Nanobody design against S-adenosylmethionine decarboxylase

The target was S-adenosylmethionine decarboxylase from Pseudomonadota, an enzyme of polyamine biosynthesis. The site was a largely helical surface where nonpolar side chains lay among charged ones.

Target sequence: MKRFAHSGLHLMANLHEVDPGLTLMTRVDDCQHFCRKVVSDAGLTIVGESFYGFGQGQGVTGALVLAESHLTIHTWPESRYVTLDVFVCNYQEDNSDKASHVFEAVIAAFSPGHVDRFEVQRA

Starting nanobody: QVQLVESGGGLVQPGGSLRLSCAASGRTDGIYFLNWVRQPPGKGLEWVSGILLIVGDTTYADSVEGRFTIIRDNDKKMVYLQMTSLKTEDTAVYYCAKGYRYRGGYDFDYEGQGTQVTVSS

Predicted structure:
Amino acid sequence: MKRFAHSGLHLMANLHEVDPGLTLMTRVDDCQHFCRKVVSDAGLTIVGESFYGFGQGQGVTGALVLAESHLTIHTWPESRYVTLDVFVCNYQEDNSDKASHVFEAVIAAFSPGHVDRFEVQRA
Amino acid sequence: QVQLVESGGGLVQPGGSLRLSCAASGRTDGIYFLNWVRQPPGKGLEWVSGILLIVGDTTYADSVEGRFTIIRDNDKKMVYLQMTSLKTEDTAVYYCAKGYRYRGGYDFDYEGQGTQVTVSS
Repeated sequence: MKRFAHSGLHLMANLHEVDPGLTLMTRVDDCQHFCRKVVSDAGLTIVGESFYGFGQGQGVTGALVLAESHLTIHTWPESRYVTLDVFVCNYQEDNSDKASHVFEAVIAAFSPGHVDRFEVQRA
Repeated sequence: QVQLVESGGGLVQPGGSLRLSCAASGRTDGIYFLNWVRQPPGKGLEWVSGILLIVGDTTYADSVEGRFTIIRDNDKKMVYLQMTSLKTEDTAVYYCAKGYRYRGGYDFDYEGQGTQVTVSS
């Protein structure tokens, strides 16, 4: 098992062909509520958050600060596009399954037509 | 622990309508997605429609879009599938399932017996 403080898993996705009519794409409170719920239910600890909605059918930008990690999300309804980042630290325990669960659950919520997925080990 | 129980199936003619019900009991606070999936005779499981319960966003398979509507009633802990313009190809056992589609497959968790929908003349 990994035992270094800097060890972690960083998952990134570009979500394409997303329906701009989804509430998650434009409503900041709904996007924030969903992300919080998924992260908390996965057993990851939220220590801070900042979400901002651009209003009037425009996108949402947001971040959850987790204990030694983060989730970020940005939506572009005008481009039918979302970016998602999930990073977790694996110092005292392996959180990779939690990260993957959160990552895939958020992707699924946007029902994208196509997804570019990237994974980086932080060692 | 959540239990999902389907009902409302039956025999209908092509072009007809039917409304399926999914009753949820137990702890539902950890369920994000509820889906209707179906198994046509002699075929594998096929996803039909899904709803993201916390915000109400809905999605549909291409084969049913415009004909089926997934509806939630959080107060009654019910999700419905309103089916219209039914075709013989819609004949299947319908299941209510938690979980969601993954790349390369489905990860649906269903415990009910399903409800039979038969569309024939």

All structures and binding outcomes here were computed by a predictive model, and none was measured experimentally. Numbering runs sequentially along each chain, without an antibody scheme. Target residues are labelled as such, and all others belong to the binder.

At the start, Tyr32 and Phe33 of the first binding loop lay against target helices. Leu52, Ile54, Val55 and Asp57 made the second loop's contacts, and Tyr100, Tyr102 and Arg103 made the third's. Each design was built on the best so far, called the working design.

1. D29E + F33V + I54V left predicted affinity about level. Val33 lacked the phenylalanine's contacts with target Ala108 and Ala109, and Glu29 lost a glancing contact with target Lys37. Val54 kept target Lys37 while exchanging target His33 for Phe34. Elsewhere, Tyr32 gained target Ala105, Tyr100 left target Glu104, and Arg103 moved from target Arg117 to His114. Gains and losses may have cancelled, and the starting sequence remained the working design.

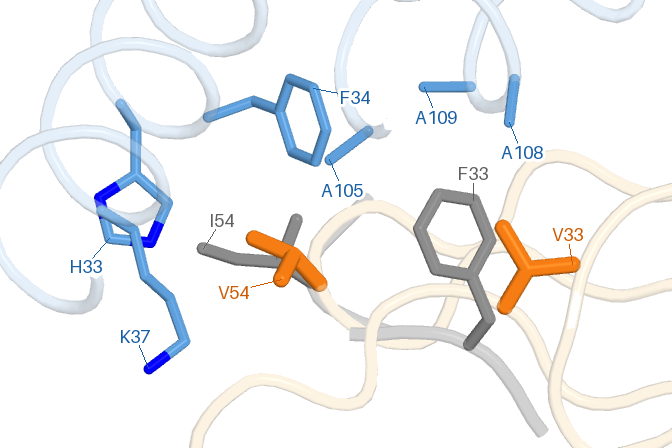
I54V and F33V are shown near target His33, Phe34, Lys37, Ala108 and Ala109, with old side chains gray, new ones orange and target residues blue. Dashes in these pictures mark polar contacts in a single prediction; the text follows the consensus of the predictions, so the two can differ.

2. Y32W + D57V + T59V gave a much poorer predicted binder and was dropped. Tyr32 had rested against target Lys37, Val38 and Asp41, hydrogen-bonding to the last, while Asp57 had hydrogen-bonded to target Thr23. Thr59 had only grazed target Ser111. The variant could not be placed reliably. Tryptophan lacks tyrosine's hydroxyl and a valine side chain cannot hydrogen-bond, so either mutation could have been costly.

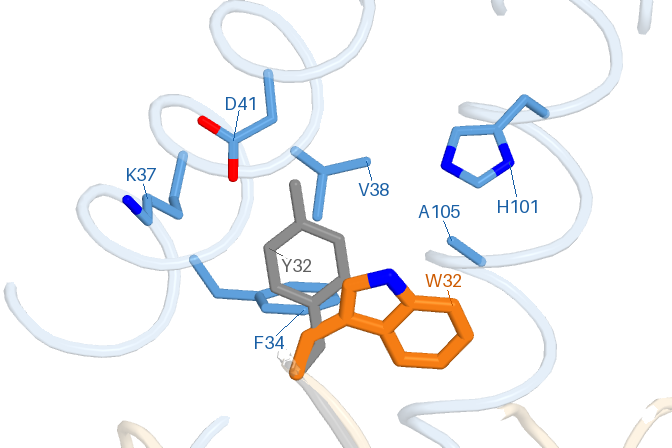
Y32W is laid onto the earlier pose, near target Phe34, Lys37, Val38 and Asp41.

3. With Y32N + L52I + T59L, predicted affinity fell, and the mutations were discarded. No dependable pose emerged. Asparagine removed the ring that had covered target Lys37 and Val38, while isoleucine moved the branch point of a side chain that had met target Leu24, Phe34 and Ala109. Lost packing was a plausible cause, though no single mutation could be blamed.

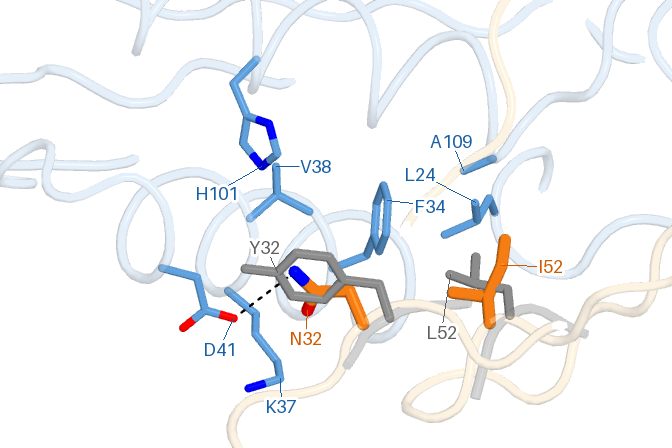
Y32N and L52I are shown with target Leu24, Phe34, Lys37, Asp41 and Ala109.

4. L52M + I54Y + Y100N was a poorer predicted binder and was not kept. Ile54 had lain against target His33 and Lys37, where tyrosine may have been too bulky. Tyr100 had spanned target Glu104, Ala105 and Ala108, a stretch that asparagine would struggle to cover. The pose was uncertain, leaving these explanations and the role of the flexible Met52 unresolved.

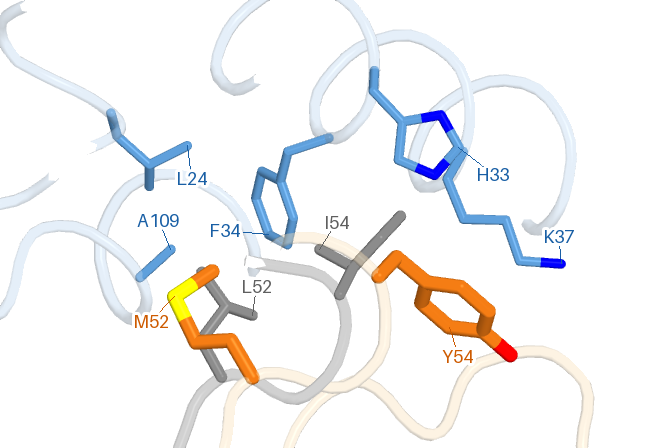
L52M and I54Y appear beside target Leu24, His33, Phe34, Lys37 and Ala109.

5. F33V + L52N + R101P made a much better predicted binder and became the working design. The pose shifted. Of the earlier contacts at their positions, Val33 retained only target Ala109 and Asn52 only target Phe34. Arg101 had brushed target Ala108 and Ser111, whereas Pro101 had no lasting partner. Tyr32 gained target Ala105, and Arg103 came away from the similarly charged target Arg117. Smaller side chains may have let the binder settle differently, and proline may have stiffened the third loop, but their contributions were not separated.

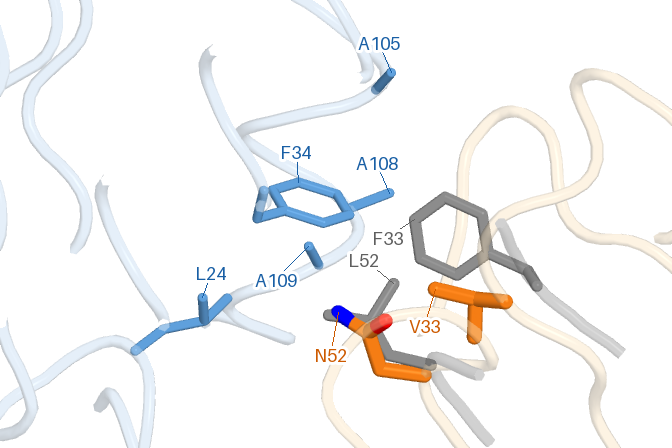
L52N and F33V are shown with target Leu24, Phe34, Ala105, Ala108 and Ala109.

6. Predicted affinity fell sharply with D57Y, so Asp57 stayed. In the working design it sat against target Leu22 and Thr23, hydrogen-bonding to the Thr23 side chain and the backbone of target Thr23 and Leu24. A compact carboxylate suits hydroxyl and backbone amide donors. Tyrosine probably could not reproduce that arrangement, and the variant had no trustworthy pose.

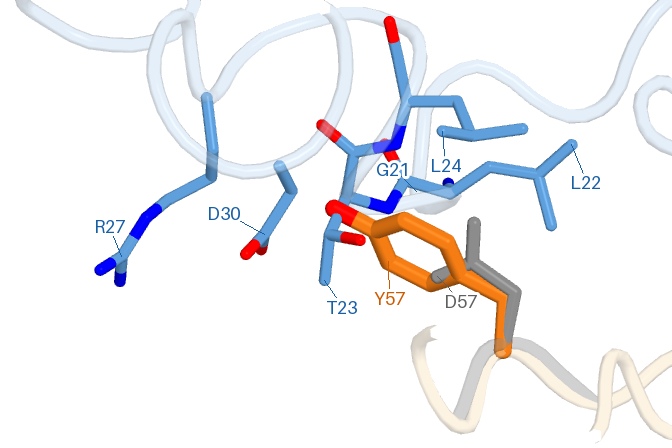
D57Y is overlaid on the earlier pose, near target Leu22, Thr23, Leu24 and Arg27.

7. Y106N raised predicted affinity and was carried into the working design. Neither tyrosine nor asparagine at this third-loop position held a consistent contact with the target. The difference appeared at Tyr100, which gained packing against target His101 and Ala105 and a hydrogen bond to that histidine. The benefit was therefore probably indirect, perhaps arising from a change in how the loop sat.

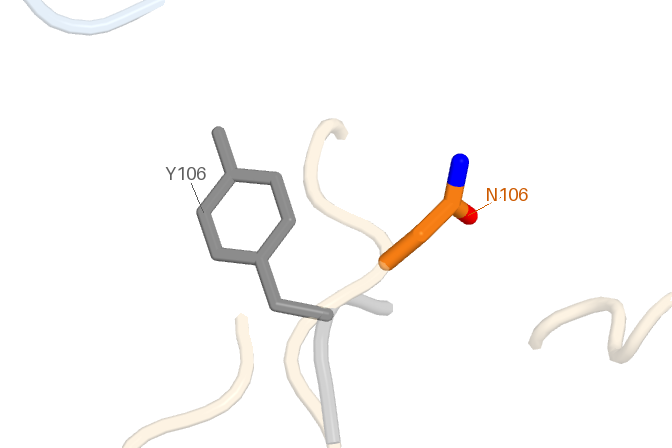
Y106N is shown with no target residue close enough to draw.

8. G30S made no appreciable difference to predicted affinity. Gly30, in the first loop, had only skimmed target His101, and serine found no stable partner. The position seemed peripheral to the interface, and the working design kept its glycine.

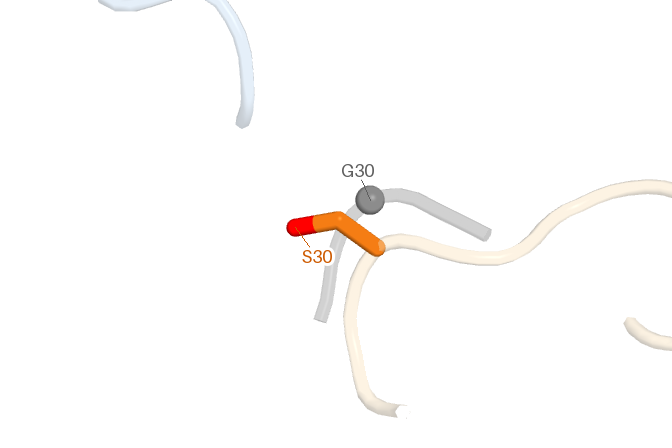
G30S appears without target residues, none being near enough to draw.

9. N52S produced a poorer predicted binder. Asn52 had packed against target Phe34, which the shorter serine scarcely reached. Both side chains are polar and uncharged, so the loss of reach toward the aromatic ring was the likely cause. Asn52 was retained.

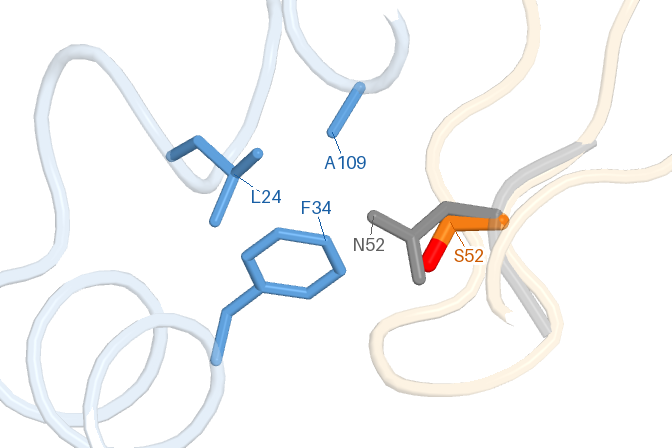
N52S is shown beside target Leu24, Phe34 and Ala109.

10. Y32R lowered predicted affinity greatly and was rejected. Tyr32 had been nestled among target Phe34, Lys37, Val38, Asp41 and Ala105, with its hydrogen bond to the aspartate. Arginine could in principle pair with that acid, but no credible pose was found. The position appeared to need an aromatic ring against the nonpolar surfaces as well as a donor for the acid.

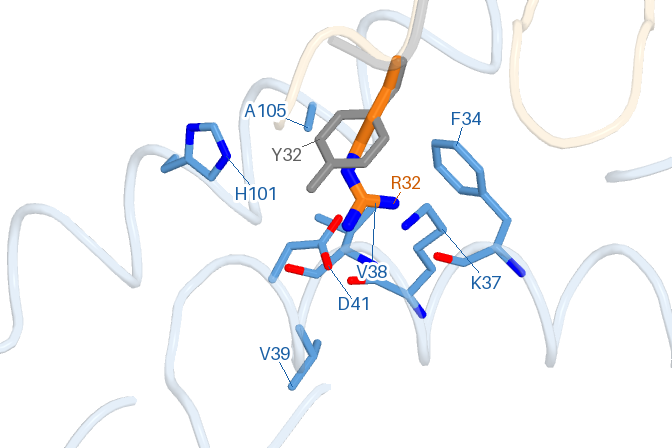
Y32R is laid onto the earlier pose, among target Phe34, Lys37, Val38, Asp41 and Ala105.

11. V33I + I54L + D57E was a far poorer predicted binder and was set aside. Each mutation was conservative, yet together they left the binder's placement uncertain. Glutamate's extra methylene may have carried the carboxylate past the donors on target Thr23 and Leu24. Altered fit of Ile33 against target Ala109, or of Leu54 against target Phe34 and Lys37, could also have contributed.

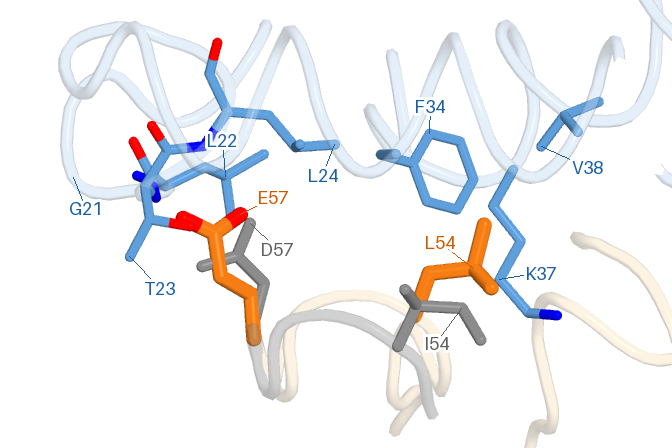
D57E and I54L are overlaid on the earlier pose, with target Leu22, Thr23, Leu24, Phe34 and Lys37.

12. After V33A, predicted affinity fell. Alanine did not maintain valine's contact with target Ala109, and Tyr102 also lost its packing against target Val115. Valine seemed to supply enough nonpolar bulk to reach the helix in this pose, where a methyl group fell short. The working design kept Val33.

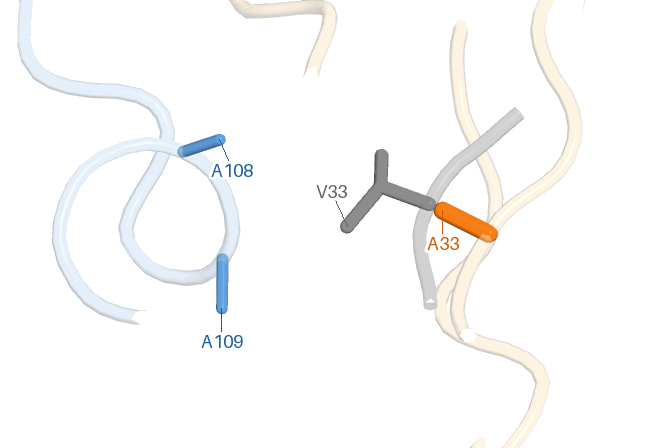
V33A is shown next to target Ala108 and Ala109.

13. N52P + V55T + R103G brought a large fall in predicted affinity and was not adopted. With no reliable pose, the cause remained open. Proline may have distorted the second loop where Asn52 met target Phe34, and threonine put a hydroxyl where Val55 had touched target Leu24 and Asp30. Glycine removed a positive charge near target Arg80, but may also have loosened the third loop.

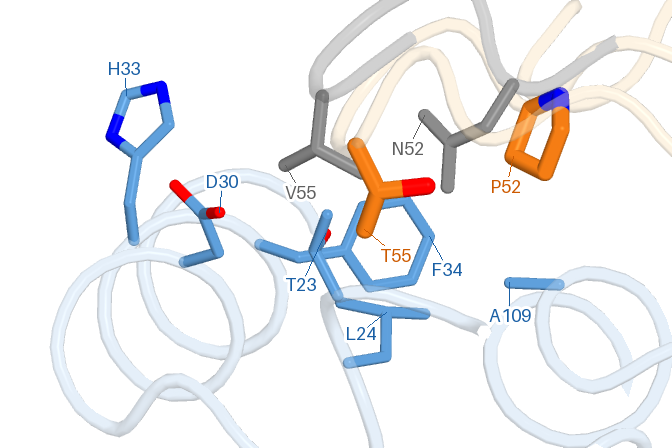
V55T and N52P are laid onto the earlier pose, near target Leu24, Asp30, His33 and Phe34.

14. Y32F + N52T + Y102A yielded a much poorer predicted binder, leaving the working design unchanged. Phenylalanine kept the ring at position 32 but lacked the hydroxyl that bonded to target Asp41. Alanine removed the Tyr102 ring, which had lain across target Ile107, Ser111, Pro112 and Val115, and threonine changed the shape facing target Phe34. Any of these could have mattered, and the variant's pose was too doubtful to tell.

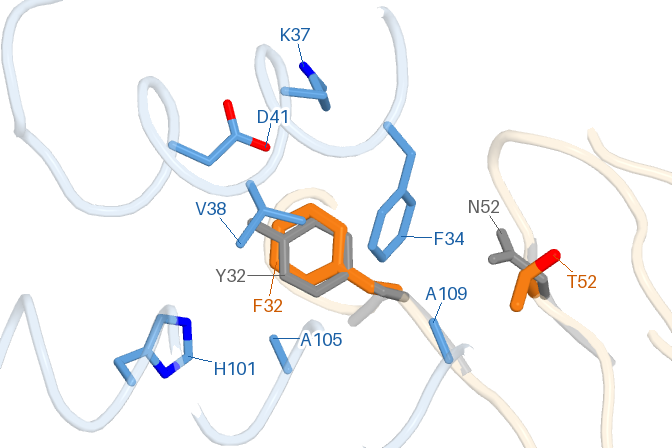
Y32F and N52T appear with target Phe34, Lys37, Val38, Asp41 and Ala109.

15. Predicted affinity fell steeply with Y32R + Y100F + P101L, and the design was dropped. It had no convincing placement on the target. Phe100 could not make the tyrosine hydroxyl's bond to target His101, and Leu101 removed proline's backbone constraint. Y32R had already been very damaging alone, however, so little could be inferred about the other two mutations.

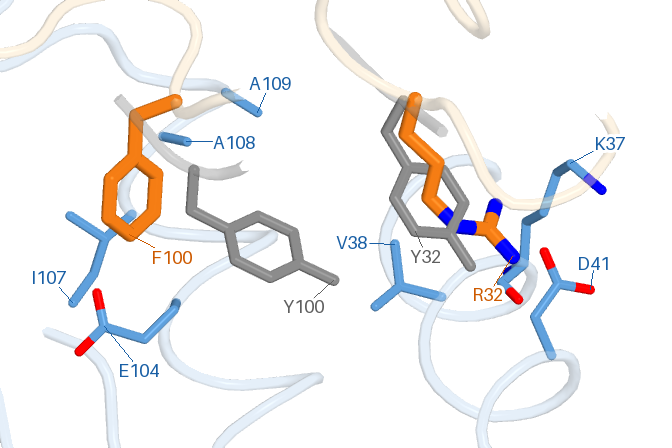
Y32R and Y100F are overlaid on the earlier pose, near target Lys37, Asp41, Glu104 and Ala108.

16. T58R + T59Q + Y102R was a poorer predicted binder and was not carried forward. Thr59 had rested on target Ser111, whereas Gln59 hydrogen-bonded to it and reached target Leu22. Arg58 lost threonine's faint contact with that leucine, and Arg102 held none of the tyrosine's contacts. Tyr32 also left target Lys37, and Tyr100 lost its packing and hydrogen bond with target His101. The lost aromatic contacts probably outweighed whatever glutamine added.

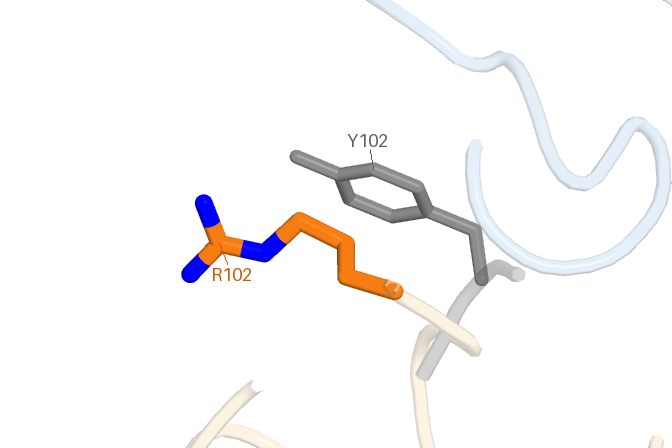
Y102R is shown with the old binder laid onto the new pose and no target residue close enough to draw.

17. R103W lowered predicted affinity, and Arg103 stayed. Tryptophan removed the positive charge near target Arg80 and packed against target Val115, both apparently favorable changes. But Tyr102 lost target Pro112 and Val115, and Tyr100 lost its hydrogen bond to target His101. The large indole may have displaced Tyr102 and unsettled the loop, costing more than it added.

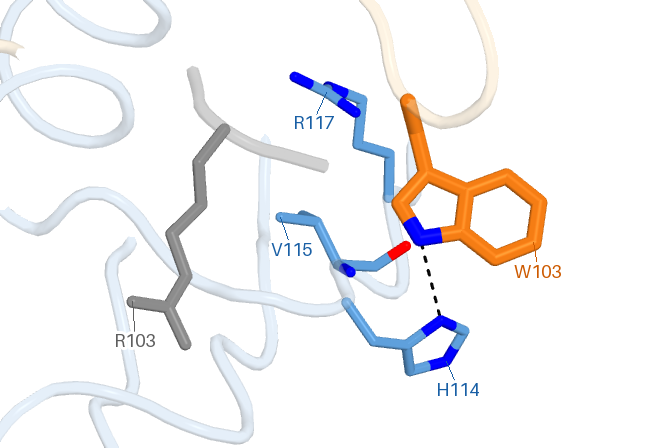
R103W is shown near target His114, Val115 and Arg117, with the old binder laid onto the new pose.

The best overall was design 7, which carried F33V + L52N + R101P + Y106N. It was a much better predicted binder than the starting nanobody, and its interface was modelled with confidence.

Final sequence: QVQLVESGGGLVQPGGSLRLSCAASGRTDGIYVLNWVRQPPGKGLEWVSGINLIVGDTTYADSVEGRFTIIRDNDKKMVYLQMTSLKTEDTAVYYCAKGYPYRGGNDFDYEGQGTQVTVSS

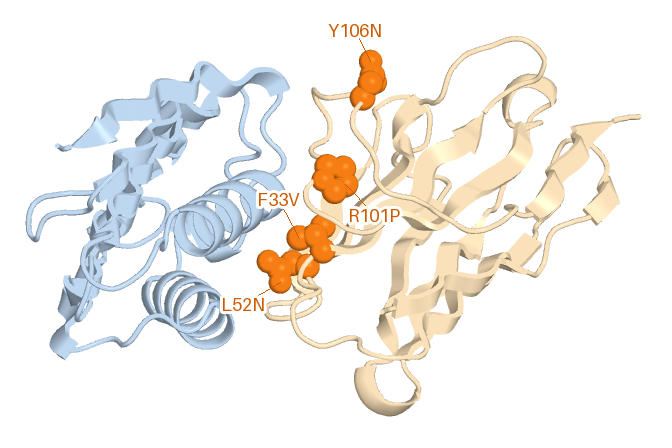
The final complex is shown with the target pale blue, the binder pale orange and the side chains that differ from the start as orange spheres.

The predictions favored a binder anchored by Tyr32 and Asp57. Position 32 called for a ring against target Phe34, Lys37, Val38 and Ala105, probably with a hydroxyl for target Asp41. Position 57 suited a short carboxylate facing target Thr23 and Leu24. In the third loop, Tyr100 lay along the target helix from His101 to Ala108, Tyr102 covered the patch around target Pro112 and Val115, and Gly104 bonded backbone to backbone with that proline. Support for those two tyrosines was less direct, since neither was mutated alone.

Modest side chains were favored at Val33 and Asn52, provided they still reached target Ala109 and Phe34, respectively. Ile54 and Val55 added nonpolar packing, and Thr59 met target Ser111. Pro101 and Asn106 may have shaped the third loop, though only the asparagine's benefit was isolated. The predictions argued against replacing Tyr32 or Asp57, shrinking positions 33 and 52 further, or adding bulk at position 103 that gained a contact at the expense of the neighboring tyrosines.